The binder covers a largely helical surface of a helix-turn-helix transcriptional regulator, where methionines and phenylalanines lie among charged side chains and stretches of loop.

Target sequence: MSSEQSEKLKLIRESERLKTKELAELIGINYYTYHGYESGKSKMPMDAGMKLFKHPRFRKYRDWFMFDEIDPEAGQIAPALAHSGQNLTTSQHSGQKTG

Starting design, an 88-residue minibinder: MREAKAIIREIARELPEEEANEAYFAALIVMSADPQYEEASVRRAVRILLRVARRFARRNPAARERVRRFRRFVRRRFRLYLRRKAAQ

Predicted starting complex, target first:
Amino acid sequence: MSSEQSEKLKLIRESERLKTKELAELIGINYYTYHGYESGKSKMPMDAGMKLFKHPRFRKYRDWFMFDEIDPEAGQIAPALAHSGQNLTTSQHSGQKTG
Amino acid sequence: MREAKAIIREIARELPEEEANEAYFAALIVMSADPQYEEASVRRAVRILLRVARRFARRNPAARERVRRFRRFVRRRFRLYLRRKAAQ
């Protein structure tokens, strides 16, 4: 099973509407290296994690990523759920089917 | 575990942003006790946490007992990591 860390990275990226390569470029990490973290192939080391949460775009997810907690008064939030908006497209079907 | 998360958030709030991010990730590494991490990385994370916890206790004497429990928790997680690492 994918690690909890890798699933959280994907949710952060999707909440920011970024492709994997775009996120890697924003935080200064090699694309294939970052892909390994998001796929669960390797654990994100401290130096990479610092690059991620040092960036002002991703800093707001730090508490959630680390501890599953939020603190909106301090600007710490959870990412949006990427899959909830996709639910309907898989049910349609036929081609439309719609489902 | 909840108490450890609470104290590290309080510690981080009083740190400059770069040091706070370092402490958060050090906490994630140590609390995971994940043998996939290299031992040197985990030892570095432990040292970071003990250092920032000591500083916090000096600045916040009322938190001294909570910090002592936090430091003991950190050391316990490190021992668990070593046990898991030896079993790989």

All structures and outcomes here are computed, not measured. Each variant makes substitutions in the incumbent, the best binder design so far, and is compared with it.

Is the R13H+F25H variant predicted to bind the target less well than the starting design?

Prediction: Yes, less well. In helix 1, H13 loses the arginine's salt bridge to target D71. In helix 2, F25 lies against a hydrophobic patch; H25 hydrogen-bonds to the backbone of target G49 and M50 but gives up target M44, M46 and F65. Either loss could be responsible, and neither substitution is kept.

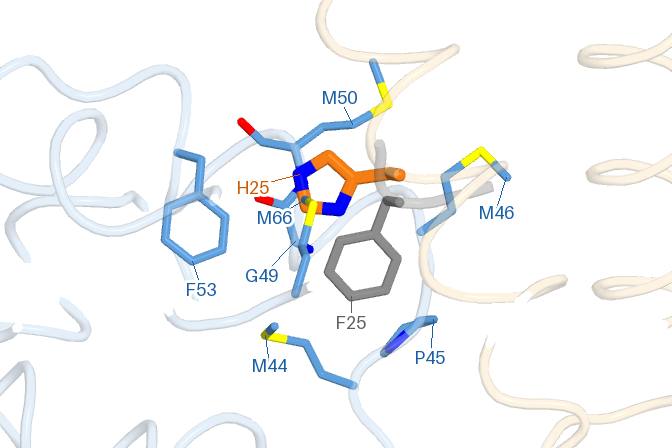
F25H near target M46, G49, M50 and F53, with the old side chain gray, the new one orange and target residues blue. Throughout, dashed lines are the polar contacts of just the one model drawn; the description keeps to bonds found in a majority of the models.

Should I expect F25L+S41E to leave binding intact, or change it?

Prediction: Change it, for the better. L25 keeps a nonpolar side chain on the patch, touching target M46, G49, M50 and F53. In helix 3, where serine makes no lasting contact, E41 rests on target P45 and hydrogen-bonds to the backbone of target M46. Their contributions cannot be separated, and both enter the incumbent.

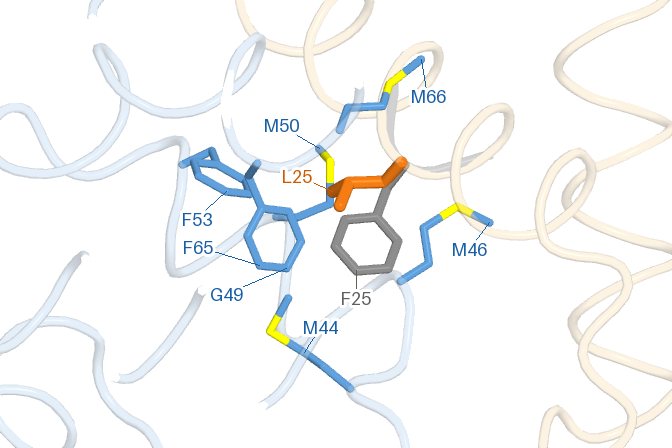
F25L among target M46, G49, M50 and F53.

Could you tell me whether E41K tends to improve or spoil predicted binding?

Prediction: It spoils it badly. Lysine still touches target P45 but cannot accept a hydrogen bond as glutamate can, and the bond to the target's M46 backbone disappears. Binder M31 also leaves target F67. A positive charge may be unwelcome here, beyond any cost of the lost bond. E41 stays.

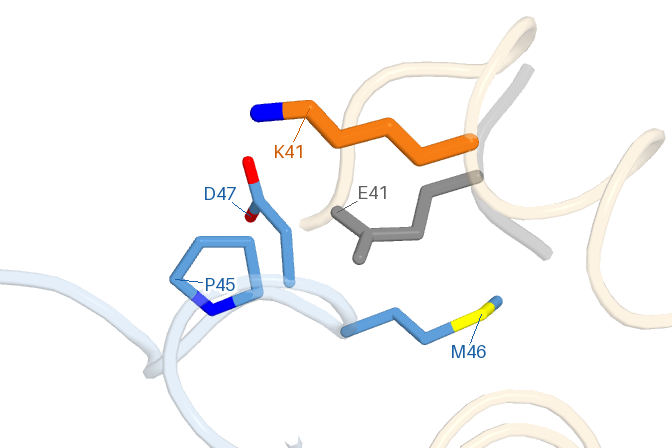
E41K beside target P45, M46 and D47.

What is the impact of L28Y on computed binding strength?

Prediction: It increases. In helix 2, leucine touches target M66, whereas tyrosine lies against both target F65 and M66 and hydrogen-bonds to target Q5. A ring tipped with a hydroxyl seems to suit a nonpolar surface with a polar partner at its edge. Y28 is carried forward.

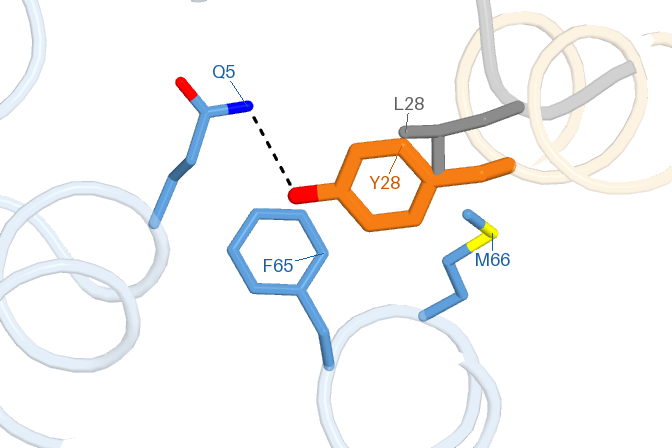
L28Y with target Q5, F65 and M66.

True or false: with R9V+Y28F, the binder is no longer expected to bind as well as the incumbent?

Prediction: True, it binds less well. F28 keeps the ring against target F65 and M66 but has no hydroxyl for target Q5. In helix 1, V9 forfeits salt bridges to target D63 and E69. Both polar losses are plausible causes, and the pair is dropped.

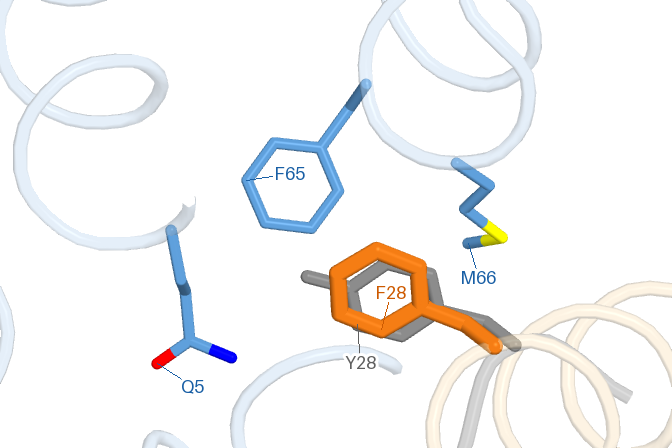
Y28F with target Q5, F65 and M66.

How does N60H alter modelled recognition of the target?

Prediction: Recognition is essentially unchanged. Neither asparagine nor histidine at this binder loop position makes a persistent target contact, which probably explains the indifference. N60 stays.

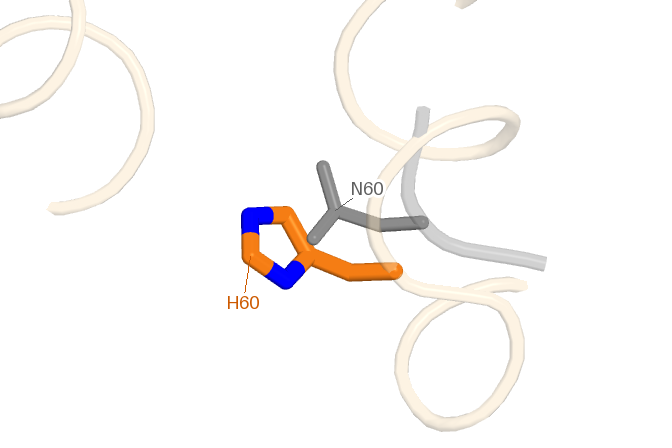
N60H, with no target residue near enough to be drawn.

Is the N21G+L25A variant predicted to bind less well than the incumbent?

Prediction: Yes, far less well. G21 loses the hydrogen bond to target R62 and only grazes target M50. Where L25 touches target M46, G49, M50 and M66, alanine reaches only M46. The pair probably leaves the patch poorly covered, and glycine may also loosen helix 2. Both are discarded.

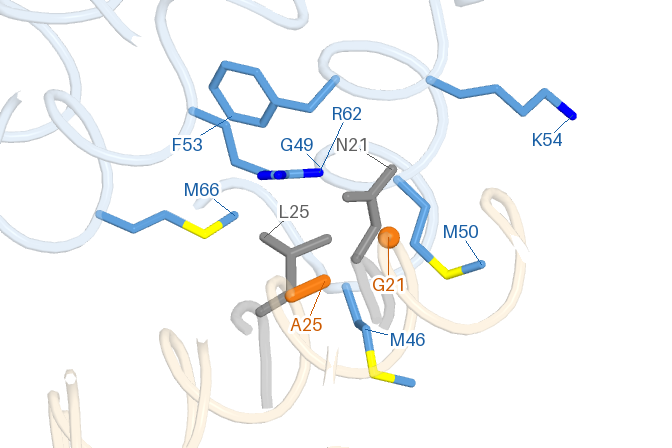
N21G+L25A facing target M46, G49, M50, R62 and M66.

Should I expect Y24M+M31F to preserve binding, or change it?

Prediction: Change it, for the better. In helix 2, M24 retains tyrosine's contacts with target R62, M66 and F67 and also lies against target D63. F31 meets target F67, as methionine does, while binder K5 loses its hydrogen bond to that residue's backbone. A flexible chain at 24 or an aromatic partner at 31 may fit better, but neither is tested alone. Both join the incumbent.

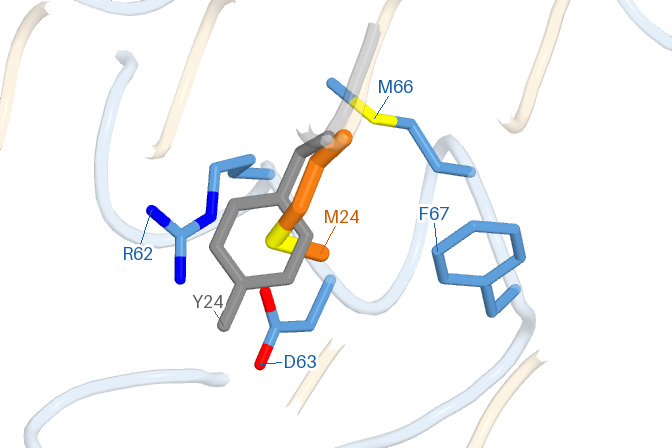
Y24M against target R62, D63, M66 and F67.

Does R44F tend to improve or spoil predicted binding?

Prediction: It seems to do neither. This helix 3 position trades a salt bridge with target D47 for nonpolar contact with target M46. The two may be of similar worth, and the incumbent keeps R44.

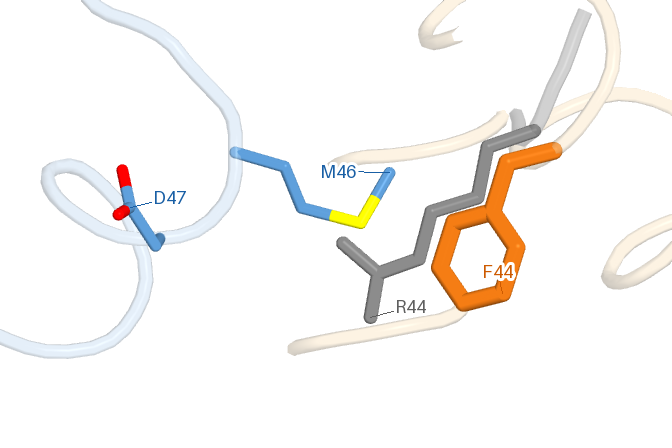
R44F beside target M46 and D47.

Can you identify the impact of Q36W on computed binding strength?

Prediction: It is about the same. From a binder loop, glutamine touches target K43, and tryptophan extends the contact to target S42. Covering more of this polar target loop with a large ring apparently earns little, so Q36 stays.

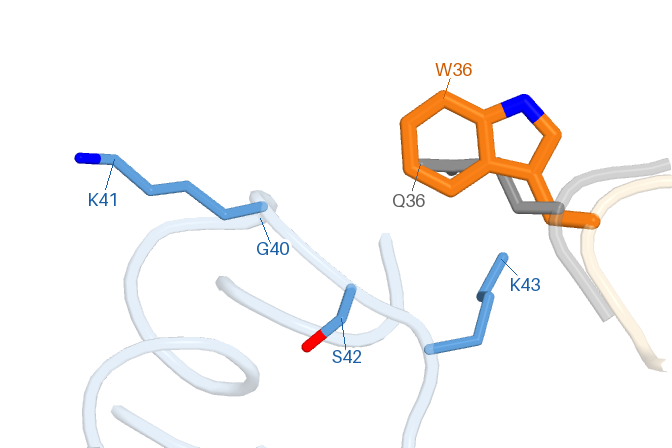
Q36W alongside target G40, K41, S42 and K43.

True or false: with Y28L, predicted binding falls below the incumbent's?

Prediction: True, it is weaker. Leucine still touches target F65 and M66, but the hydrogen bond to target Q5 is gone. This reversal suggests that simply reaching the hydrophobic pair does not account for tyrosine's advantage. Y28 is retained.

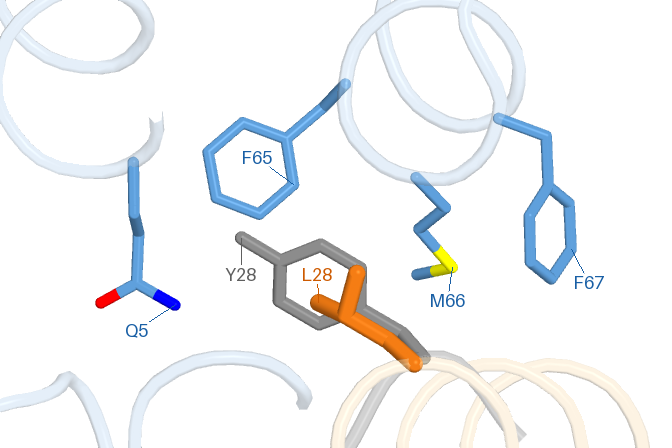
Y28L near target Q5, F65, M66 and F67.

How does L25M+D34W alter modelled recognition of the target?

Prediction: Recognition worsens. M25 keeps target M46, G49 and M66 but loses target M50. In the binder loop, W34 rests against target Q5 and K43 at the price of aspartate's salt bridge to that lysine. The cost could come from altered packing, the missing charge pair or both, and neither substitution is kept.

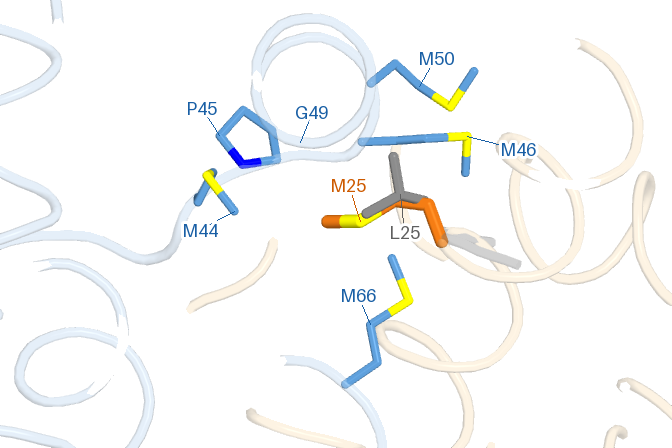
L25M among target M46, G49, M50 and M66.

Is the A45F variant expected to bind less well than the incumbent?

Prediction: No, about as well. In helix 3, alanine scarcely reaches target M46, while phenylalanine settles against it. Meanwhile binder E41 loses its contacts with target P45 and M46, and binder R44 its salt bridge to target D47. The ring appears to displace about as much as it adds. A45 stays.

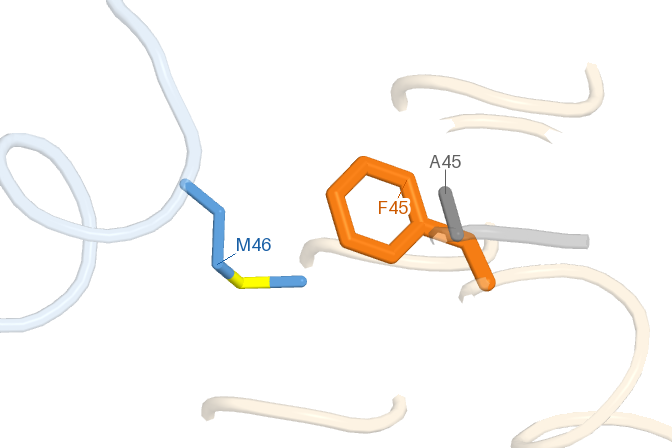
A45F next to target M46.

Should I expect Y28Q to leave binding intact, or change it?

Prediction: Change it, for the worse. Glutamine stays against target F65 and M66 but hydrogen-bonds to the target's F65 backbone instead of its Q5. A different hydrogen bond from a flexible side chain seems a poor replacement for tyrosine's ring and hydroxyl, so Y28 remains.

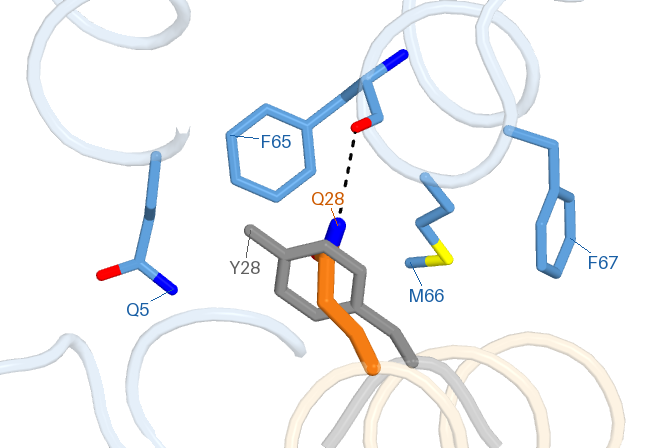
Y28Q near target Q5, F65, M66 and F67.

Could you tell me whether E41M tends to improve or spoil computed binding?

Prediction: Apparently neither. Methionine loses the hydrogen bond to the target's M46 backbone but lies against both target P45 and M46. Nonpolar contact seemingly compensates, which suggests that lysine's poor result involves its charge. The incumbent keeps E41.

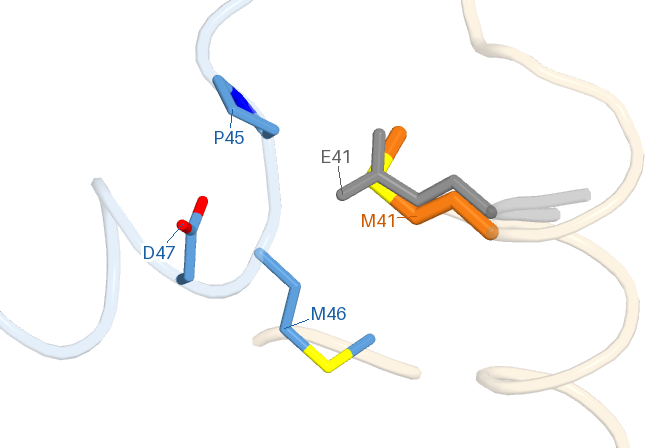
E41M beside target P45, M46 and D47.

What does A26W do to predicted binding strength?

Prediction: It decreases it. In helix 2, tryptophan presses on target M46, which alanine only brushes. However, binder I48 loses contact with that methionine, and binder R44 loses its salt bridge to target D47. The bulky ring probably crowds out these helix 3 contacts, and it is not kept.

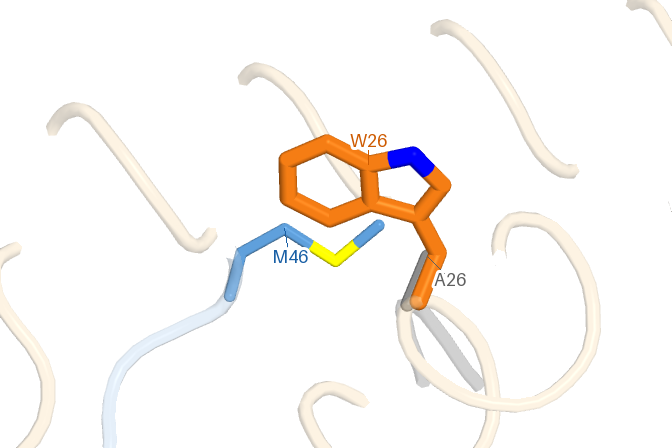
A26W next to target M46.

True or false: with I8V+L25Y, the binder is no longer predicted to bind as well as the incumbent?

Prediction: False; it binds about as well. In helix 1, V8 touches target F67 as isoleucine does. Y25 keeps leucine's partners, adds target M44, P45 and F53, and hydrogen-bonds to the target's M44 backbone. The contacts do not explain why this brings no gain, though the smaller valine could mask one. The incumbent stands.

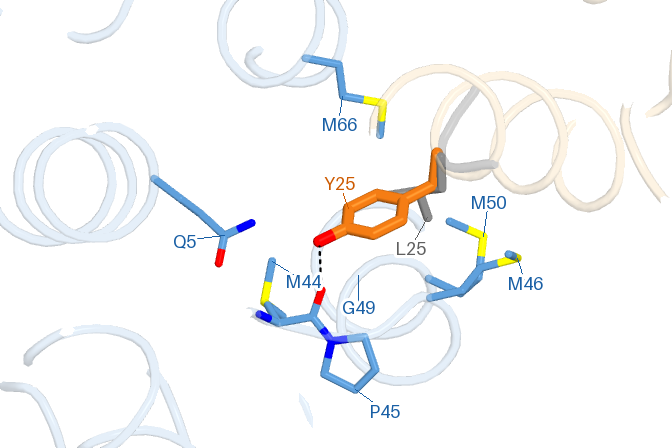
L25Y among target M44, P45, M46, G49, M50 and M66.

How does E22A alter modelled recognition of the target?

Prediction: Recognition is much the same. Both glutamate and alanine touch target M50 from helix 2, so the carboxylate probably contributes little. E22 stays.

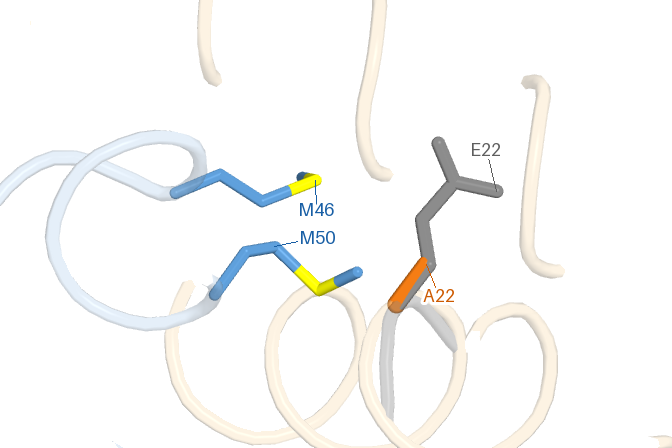
E22A near target M46 and M50.

Is the N21D+Q36Y variant expected to bind less well than the incumbent?

Prediction: No, about as well. D21 stays on target M50 and replaces a hydrogen bond to target R62 with salt bridges to target R59 and R62. Y36, like glutamine, touches target K43. Binder M24 loses contact with target R62, and the cost of stripping water from charged groups may also offset the new bridges. Neither substitution is adopted.

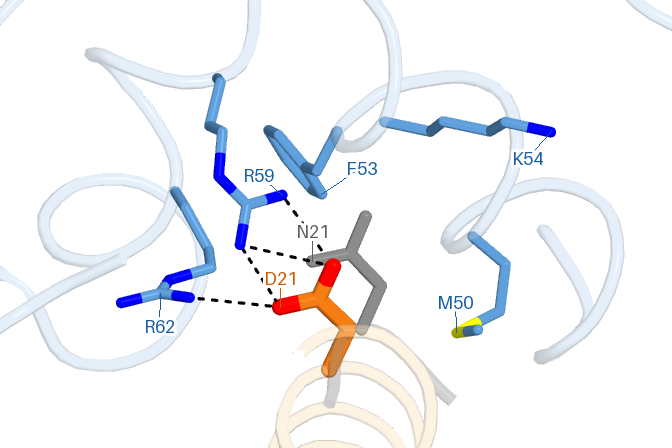
N21D near target M50, R59 and R62.

The best design overall carries Y24M+F25L+L28Y+M31F+S41E. It is predicted to bind far better than the starting design, and its interface is modelled with confidence.

Final sequence: MREAKAIIREIARELPEEEANEAMLAAYIVFSADPQYEEAEVRRAVRILLRVARRFARRNPAARERVRRFRRFVRRRFRLYLRRKAAQ

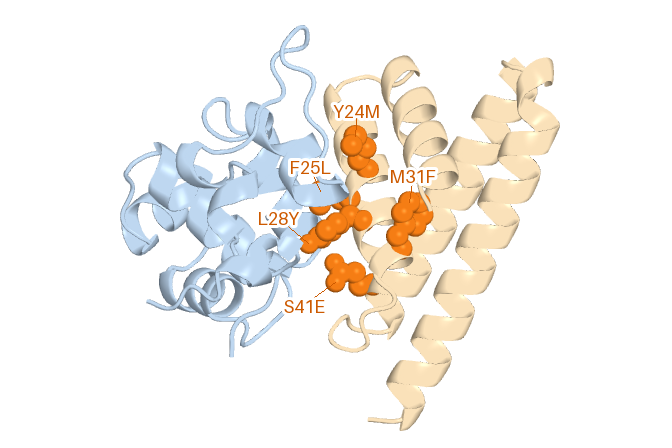
The final complex, with the target pale blue, the binder pale orange and side chains that differ from the start as orange spheres.

The predictions favor a binder whose helix 2 lays hydrophobic side chains across target M46, G49, M50, F65, M66 and F67. Binder M24, L25, Y28, I29 and F31 do this work. The clearest preference is for tyrosine at 28, with its ring on target F65 and M66 and its hydroxyl reaching target Q5; leucine and glutamine each fall short. Position 25 appears to suit leucine or tyrosine, while variants with histidine, alanine or methionine fare worse, though each of these comparisons includes a second substitution.

Around that core, the favored design pairs binder R9 with target D63 and E69, binder N21 with target R62, and binder D34 with target K43. Binder position 41 takes either glutamate or methionine against target P45 and M46. Binder positions 22, 36, 44, 45 and 60 tolerate the substitutions tried without benefiting from them.

The predictions argue against lysine at binder position 41, tryptophan at 26, and shrinking 21 and 25 together. They favor keeping the hydrophobic patch covered and its polar neighbors paired, without adding bulk that displaces existing contacts around target M46.